# Reading a Helical Binder Against an ArsR Family Regulator

The target is an ArsR family transcriptional regulator from Alphaproteobacteria. All structures and all effects on binding described here come from a prediction model, and none has been measured in a laboratory.

Target sequence: MDIKQTTSAFAALSQTTRLEALRILIKSGADGMLAGDISDMMEVRQNTMSANLSVLLHAGLVRNEREGRSIRYYADFEGLRGVLAFLMEDCCGGSPEKCQPLINEIACAC

Starting binder, a 67-residue helical minibinder: STARIALKILNAALAKLKGEKESFTEEDEKKYSSEELSDAFLLALRVATYLKNGDIEKAKKAMKEAQ

Co-folded model of the target and the binder:
Amino acid sequence: MDIKQTTSAFAALSQTTRLEALRILIKSGADGMLAGDISDMMEVRQNTMSANLSVLLHAGLVRNEREGRSIRYYADFEGLRGVLAFLMEDCCGGSPEKCQPLINEIACAC
Amino acid sequence: STARIALKILNAALAKLKGEKESFTEEDEKKYSSEELSDAFLLALRVATYLKNGDIEKAKKAMKEAQ
């Protein structure tokens, strides 16, 4: 996963509608969900939902498959793992000692 | 819990950056359901985003709420 794709993924996750759509797809698991059903569930216009799903697709956070006249979307777990690995690398700037105290603080919240 | 799995994922990413043995492997993934892994990866991504932005308190709050 390159820097541009990772930056796109970060931007895609920073918007409420896209984050909620991704959340729905993750919960759908292997079955995924038709684009129209996602639109109906979230009460978002189909053209708006289509644009948001396209952003997630371009960012590598979801994948889709044509099902007759419909399109079914799935969360892309390999893409999600790739984005996380790159974000952690970018966050630390190659200096893991800067990240360890932050992760330790978060671990205390658990 | 989602928070504990997310923490394992974050620690594995940090260990890889430090050149250490990865602590969260494909074997560990098999022990959790796809829903548990999915929730944990999404939480880990949110927390990493907060940390990148310097929003440490939001990161801590997100982890505490996911316990």

The site is mostly helical and greasy. On the target, Leu84, Leu87 and Met88 lie on one helix, while Pro96, Leu102, Ile103 and Ile106 lie further along the chain. Charged residues sit among them: Arg23, Lys27, Arg81, Asp90 and Glu105. The binder covers this surface with helix 1 (Leu7, Leu10, Leu14, Leu17), helix 3 (Phe41, Leu42, Leu45, Ala48, Leu51, Lys52) and helix 4 (Ile56, Ala59, Met63). In each round, a change is made to the best design so far, the parent.

## Round 1: I9P

Problem: Ile9 sits on binder helix 1 and touches the target's Leu84. What happens when proline takes its place?

Solution: I9P is computed to be unfavorable, and the parent stays as it is. Ile9 offers Leu84 a greasy side chain, whereas Pro9 has no reliably predicted placement. Losing that hydrophobic contact is a plausible reason.

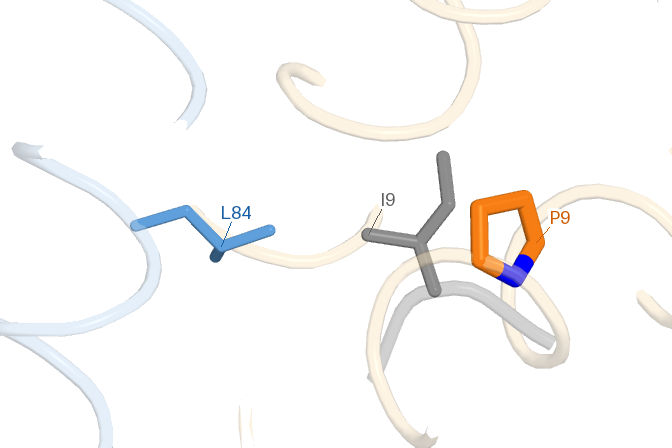
I9P on binder helix 1, with the old side chain in gray, the new one in orange and the target's Leu84 in blue. Each close-up shows one of several predicted models, with close polar atoms joined by dashes; the text follows the consensus of the predictions, so the two can differ.

## Round 2: S34K

Problem: Ser34, on helix 3, has no steady contact with the target. Does a long, positively charged lysine find something useful there?

Solution: Predicted binding is unchanged, so Ser34 remains in the parent. Lys34 does reach the target, but it meets Lys27, which is also positive. Any gain from the new contact is probably offset by the like charges.

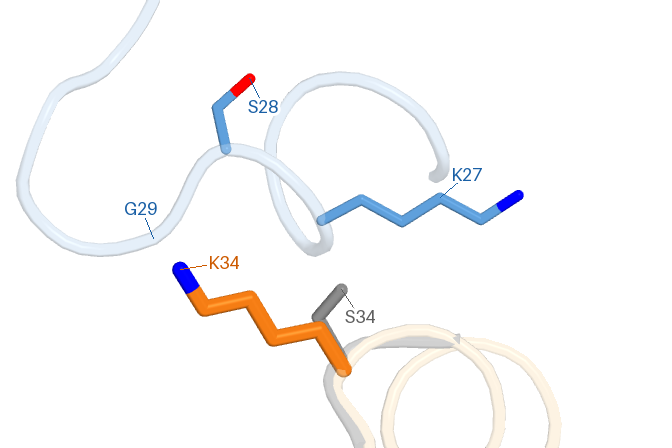
S34K on binder helix 3, near the target's Lys27, Ser28 and Gly29.

## Round 3: F41P

Problem: Phe41, on helix 3, lies against the target's Arg81. Can proline stand in for this aromatic ring?

Solution: Predicted affinity is lower with F41P, and Phe41 stays. The ring's contact with Arg81 is gone, and the model gives Pro41 no dependable position. Proline is smaller and also fits poorly within a helix, so either effect may contribute.

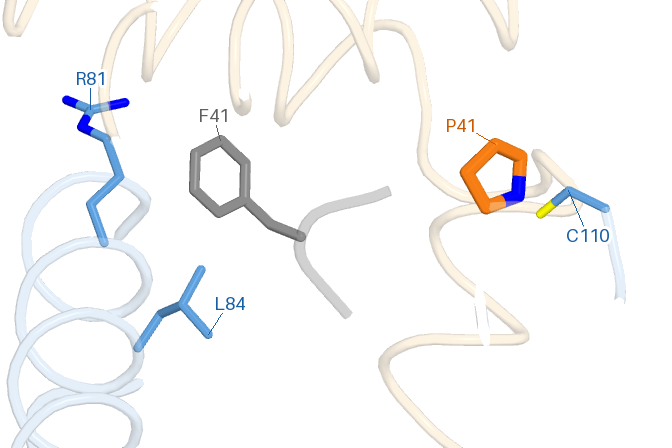
F41P on binder helix 3, with the target's Arg81, Leu84 and Cys110.

## Round 4: L14I

Problem: Leu14, on helix 1, touches the target's Pro96, Cys99, Gln100 and Ile103. Does it matter if its carbons are rearranged into isoleucine?

Solution: Computed binding holds level, and the parent keeps Leu14. Ile14 still meets Cys99 and Ile103 but gives up Pro96 and Gln100. Nearby, Leu10 gains Ile103 while Lys18 loses its hydrogen bond to Gln100. Both side chains are hydrophobic and equal in size, which may be why the swap is tolerated.

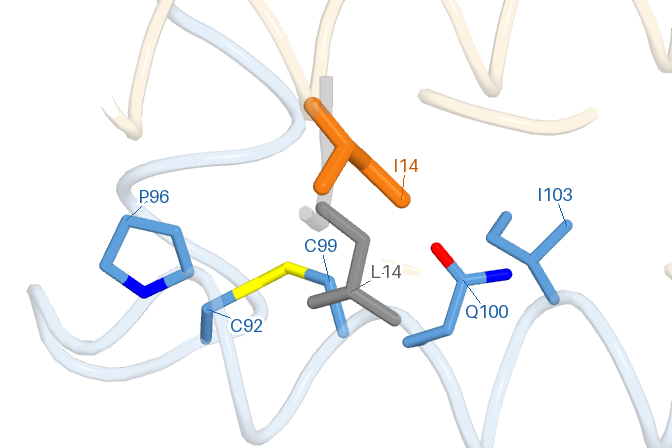
L14I on binder helix 1, with the target's Cys92, Pro96, Cys99, Gln100 and Ile103.

## Round 5: A3L + A59P

Problem: Ala3 starts helix 1 and only grazes the target's Cys110. Ala59, on helix 4, sits against Ile106. What comes of enlarging the first and making the second proline?

Solution: The pair is computed to be unfavorable, and neither change is kept. Neither Leu3 nor Pro59 has a trustworthy predicted position, so the small contact with Ile106 is no longer supported. Proline within helix 4 is a natural suspect, but the two changes are never separated.

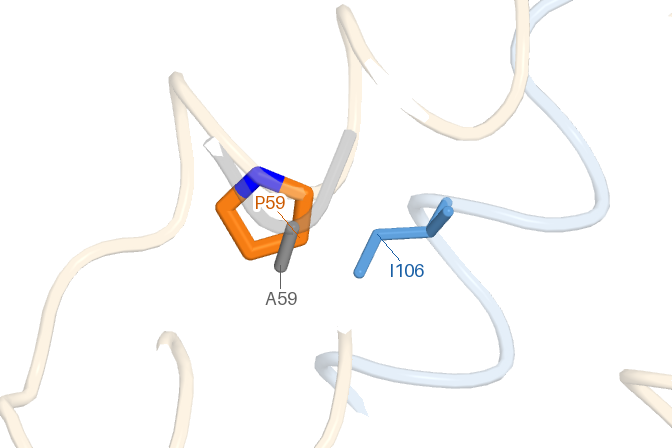
A59P on binder helix 4, with the target's Ile106.

## Round 6: N11D

Problem: Asn11, on helix 1, lightly touches the target's Gln100 and Ile103. Does swapping its neutral amide for a negative charge alter anything?

Solution: Nothing notable: predicted binding is unchanged, and Asn11 stays. Asp11 is nearly the same size and makes the same light contacts, so the new charge probably has little to act on here.

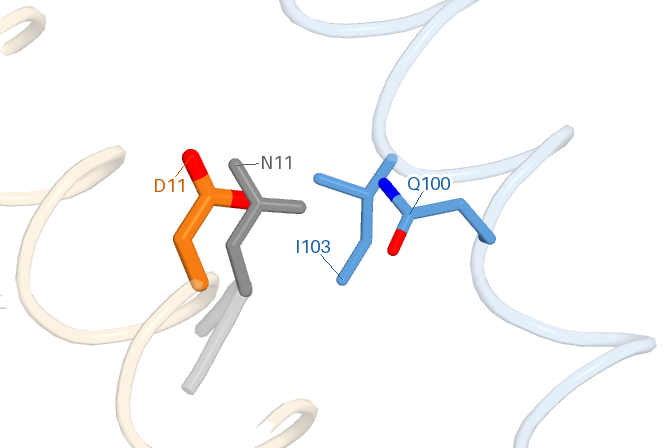
N11D on binder helix 1, with the target's Gln100 and Ile103.

## Round 7: L17I

Problem: Leu17, near the end of helix 1, rests on the target's Met88 and Glu89. How does isoleucine compare?

Solution: The two are computed to be about equal, and the parent retains Leu17. Ile17 keeps both contacts and adds Pro96, yet this brings no clear gain. Similar size and greasiness are the likely reason.

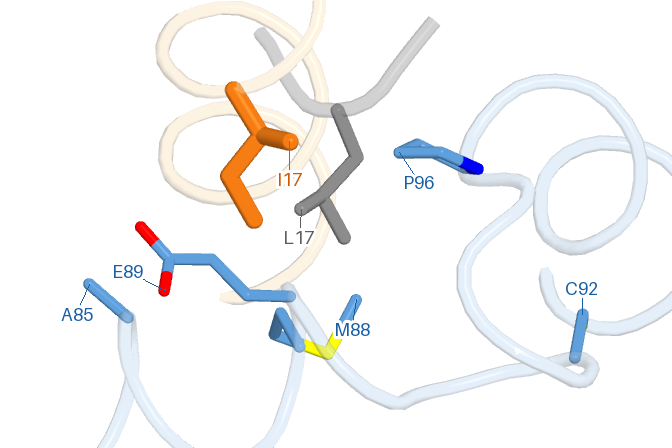
L17I on binder helix 1, with the target's Ala85, Met88, Glu89, Cys92 and Pro96.

## Round 8: N11K + K52M

Problem: Lys52, on helix 3, lies along the target's Phe10 and Leu87 and forms a salt bridge with Asp90. What if it becomes the uncharged methionine while Asn11 becomes lysine?

Solution: Computed binding goes down, and both changes are dropped. Neither new side chain is placed with confidence. Methionine cannot form the salt bridge with Asp90, which may explain part of the loss, but Lys11 arrives at the same time and could share the blame.

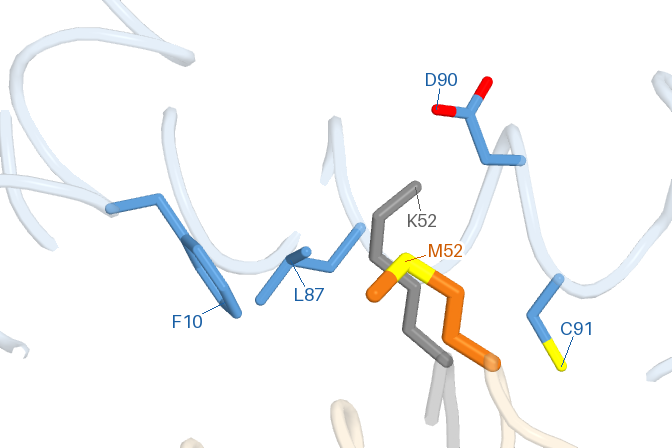
K52M on binder helix 3, with the target's Phe10, Leu87, Asp90 and Cys91.

## Round 9: E29Q + V47D

Problem: Glu29, on helix 2, makes a salt bridge with the target's Arg81. Val47, on helix 3, just reaches Ile106. Does the design suffer if the first loses its charge and the second gains one?

Solution: Predicted binding is essentially unchanged, and the parent keeps Glu29 and Val47. Gln29 cannot form the salt bridge, and neither new residue has a clear position. The contacts do not explain why so little changes; the two effects might be small, or might cancel.

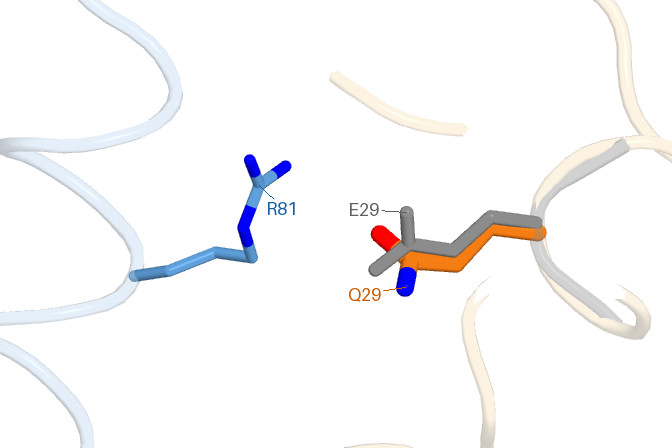
E29Q on binder helix 2, with the target's Arg81.

## Round 10: K52R

Problem: Lys52 is back in the parent, paired with the target's Asp90. Does the other long, positive side chain, arginine, do the same job?

Solution: It appears to, since predicted affinity is about the same; Lys52 stays. Arg52 keeps the salt bridge with Asp90 and touches Cys91, though it leaves Phe10 and Leu87. The retained positive charge is the likely reason the swap is tolerated.

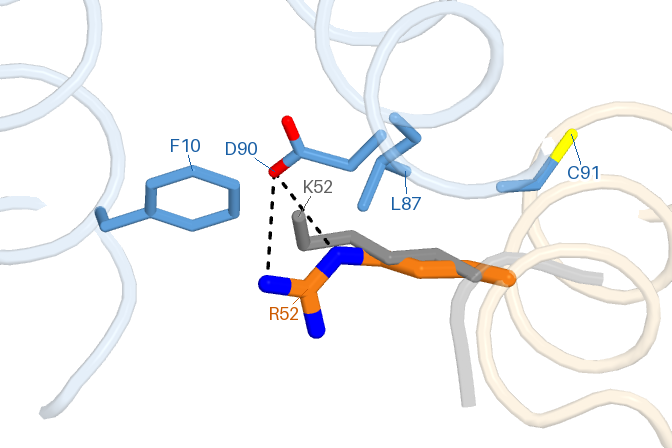
K52R on binder helix 3, with the target's Phe10, Leu87, Asp90 and Cys91.

## Round 11: F41W

Problem: Phe41 again, lying on the target's Arg81. What does a larger aromatic side chain, tryptophan, do?

Solution: Computed binding goes up, and F41W joins the parent. Trp41 touches Phe77, Leu80, Arg81 and Leu84, where Phe41 met only Arg81. Ala44 loses its contact with Leu84 in the exchange. The broader aromatic surface probably covers more of this greasy patch.

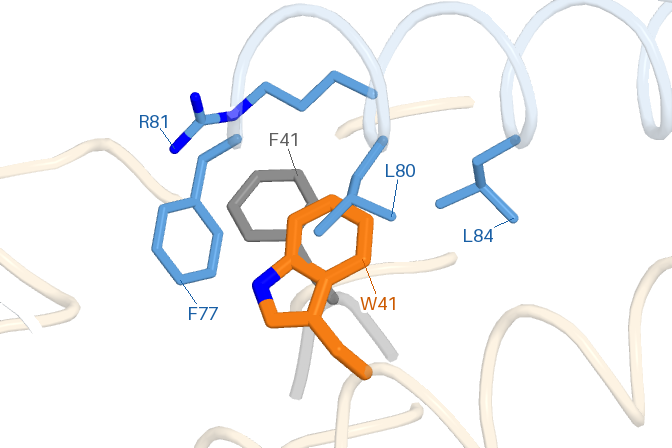
F41W on binder helix 3, with the target's Phe77, Leu80, Arg81 and Leu84.

## Round 12: L45D

Problem: One turn along from Trp41, Leu45 sits against the target's Leu84. Can this spot accept aspartate?

Solution: L45D is computed to be strongly unfavorable, and Leu45 stays. The greasy contact with Leu84 disappears, and Asp45 has no firm predicted placement. A negative charge is a poor partner for a leucine, which likely accounts for much of the large drop.

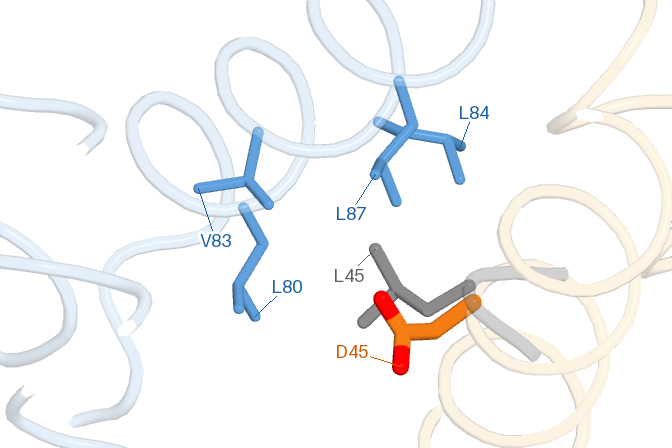
L45D on binder helix 3, with the target's Leu80, Val83, Leu84 and Leu87.

## Round 13: K64R

Problem: Lys64, on helix 4, brushes the target's Ala109. Is arginine any different?

Solution: Not noticeably: predicted binding is unchanged, and the parent keeps Lys64. Arg64 makes a fuller contact with Ala109, and the binder's Glu35 also gains contact with Lys27. The charge at position 64 is the same, and a small alanine probably offers little to gain.

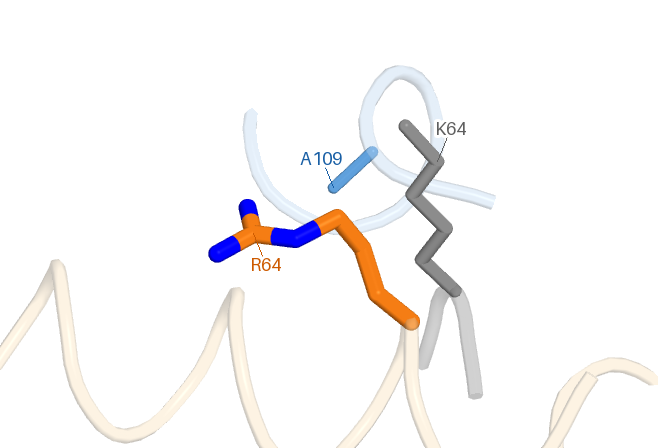
K64R on binder helix 4, with the target's Ala109.

## Round 14: S38A

Problem: Ser38, on helix 3, faces the target's Ile26 and Lys27. What follows from removing its hydroxyl?

Solution: Predicted affinity is higher, and S38A joins F41W in the parent. Ala38 keeps the same two contacts. Around it, Trp41 now reaches Ile26, Leu42 reaches Leu22 and Leu17 reaches Ala85. A less polar side chain probably suits Ile26 better.

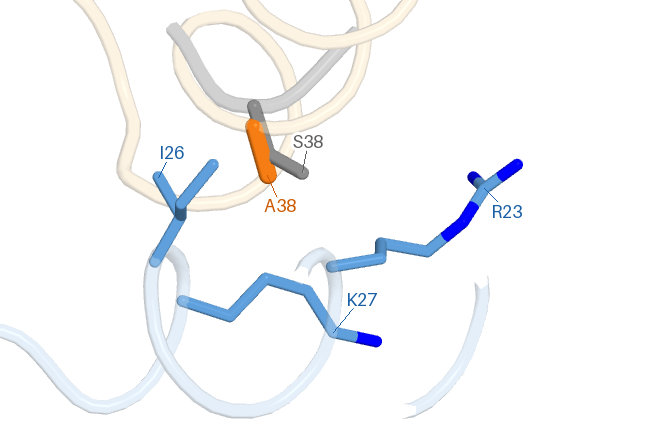
S38A on binder helix 3, with the target's Arg23, Ile26 and Lys27.

## Round 15: I9P + A12S

Problem: Proline returns to position 9, now beside a serine at position 12, which has no steady target contact. Does the pair behave differently in this parent?

Solution: This time predicted binding is improved, and both changes are carried forward. Residue 9 only skims Leu84 before and after, so there is less contact to lose than in round 1. Ala13 gains Ala85, while Lys52 loses a contact with Asp90. These shifts do not explain the gain, and whether it comes from Ser12, the pairing or the newer parent is unresolved.

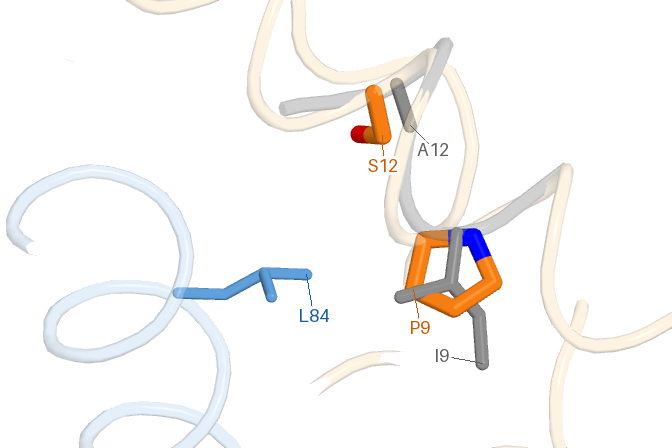
I9P and A12S on binder helix 1, with the target's Leu84.

## Round 16: A13D

Problem: Ala13, on helix 1, nestles against the target's Leu84, Ala85 and Met88. Can aspartate use the same place?

Solution: Predicted binding is reduced, and Ala13 stays. Asp13 keeps all three contacts and even hydrogen-bonds to the backbone of Ala85. Yet it puts a negative charge among greasy side chains, a cost that probably outweighs the new bond.

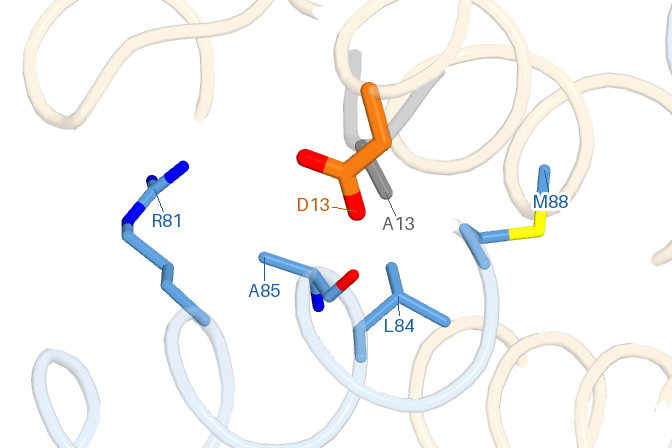
A13D on binder helix 1, with the target's Arg81, Leu84, Ala85 and Met88.

## Round 17: L14Y + A38R

Problem: Leu14 touches the target's Pro96, Gln100 and Ile103, and Ala38 touches Ile26 and Lys27. What if both become much larger, as tyrosine and arginine?

Solution: The pair is computed to be very unfavorable, and the parent stands. Neither new side chain has a reliable position, so both sets of contacts lose support. Added bulk may be to blame at either site, and Arg38 would also bring positive charge toward Lys27; the round cannot divide the loss between them.

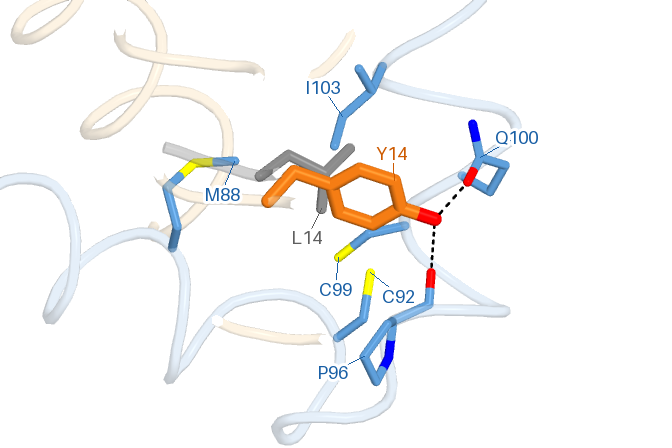
L14Y on binder helix 1, with the target's Met88, Cys92, Pro96, Cys99, Gln100 and Ile103.

## The Final Design

The best design carries I9P, A12S, S38A and F41W, and its predicted affinity is far higher than the starting binder's.

Final binder sequence: STARIALKPLNSALAKLKGEKESFTEEDEKKYSSEELADAWLLALRVATYLKNGDIEKAKKAMKEAQ

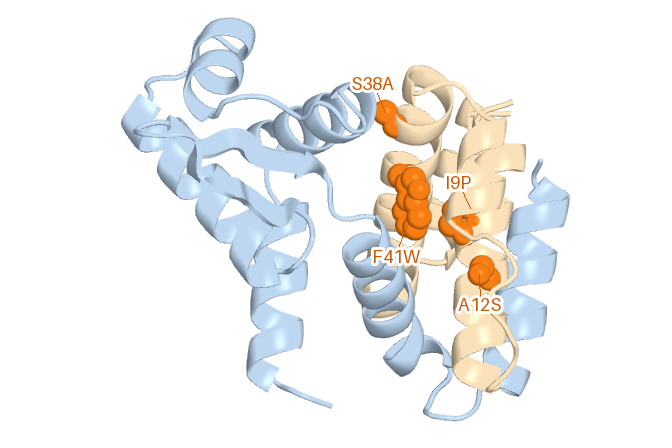
The whole final complex, with the target in pale blue, the binder in pale orange and the side chains that differ from the start as orange spheres.

## What This Target Wants From a Binder

The predictions favor a greasy core with charges at selected points. Position 41 carries much of the lesson: a broad aromatic side chain suits the patch formed by the target's Phe77, Leu80, Arg81 and Leu84, tryptophan does better than phenylalanine, and proline does worse. Position 45 needs a hydrophobic side chain against Leu84, and position 13 favors small, uncharged alanine; aspartate is unfavorable at both.

At position 14, leucine and isoleucine serve equally well, as they do at position 17. Position 38 favors alanine over serine beside Ile26. Tyrosine at 14 and arginine at 38 look risky, though they are only tried together.

Position 52 accepts lysine or arginine, each paired with Asp90. Methionine there is doubtful, since it is tested only alongside N11K. The salt bridge from Glu29 to Arg81 seems less critical, with the caveat that its loss is tested only alongside V47D.

Proline calls for caution within the helices. It is unfavorable at 41, suspect at 59 and dependent on its setting at 9, where it is unfavorable alone but part of a favorable pair later. Whether the final design truly binds remains unknown until it is tested.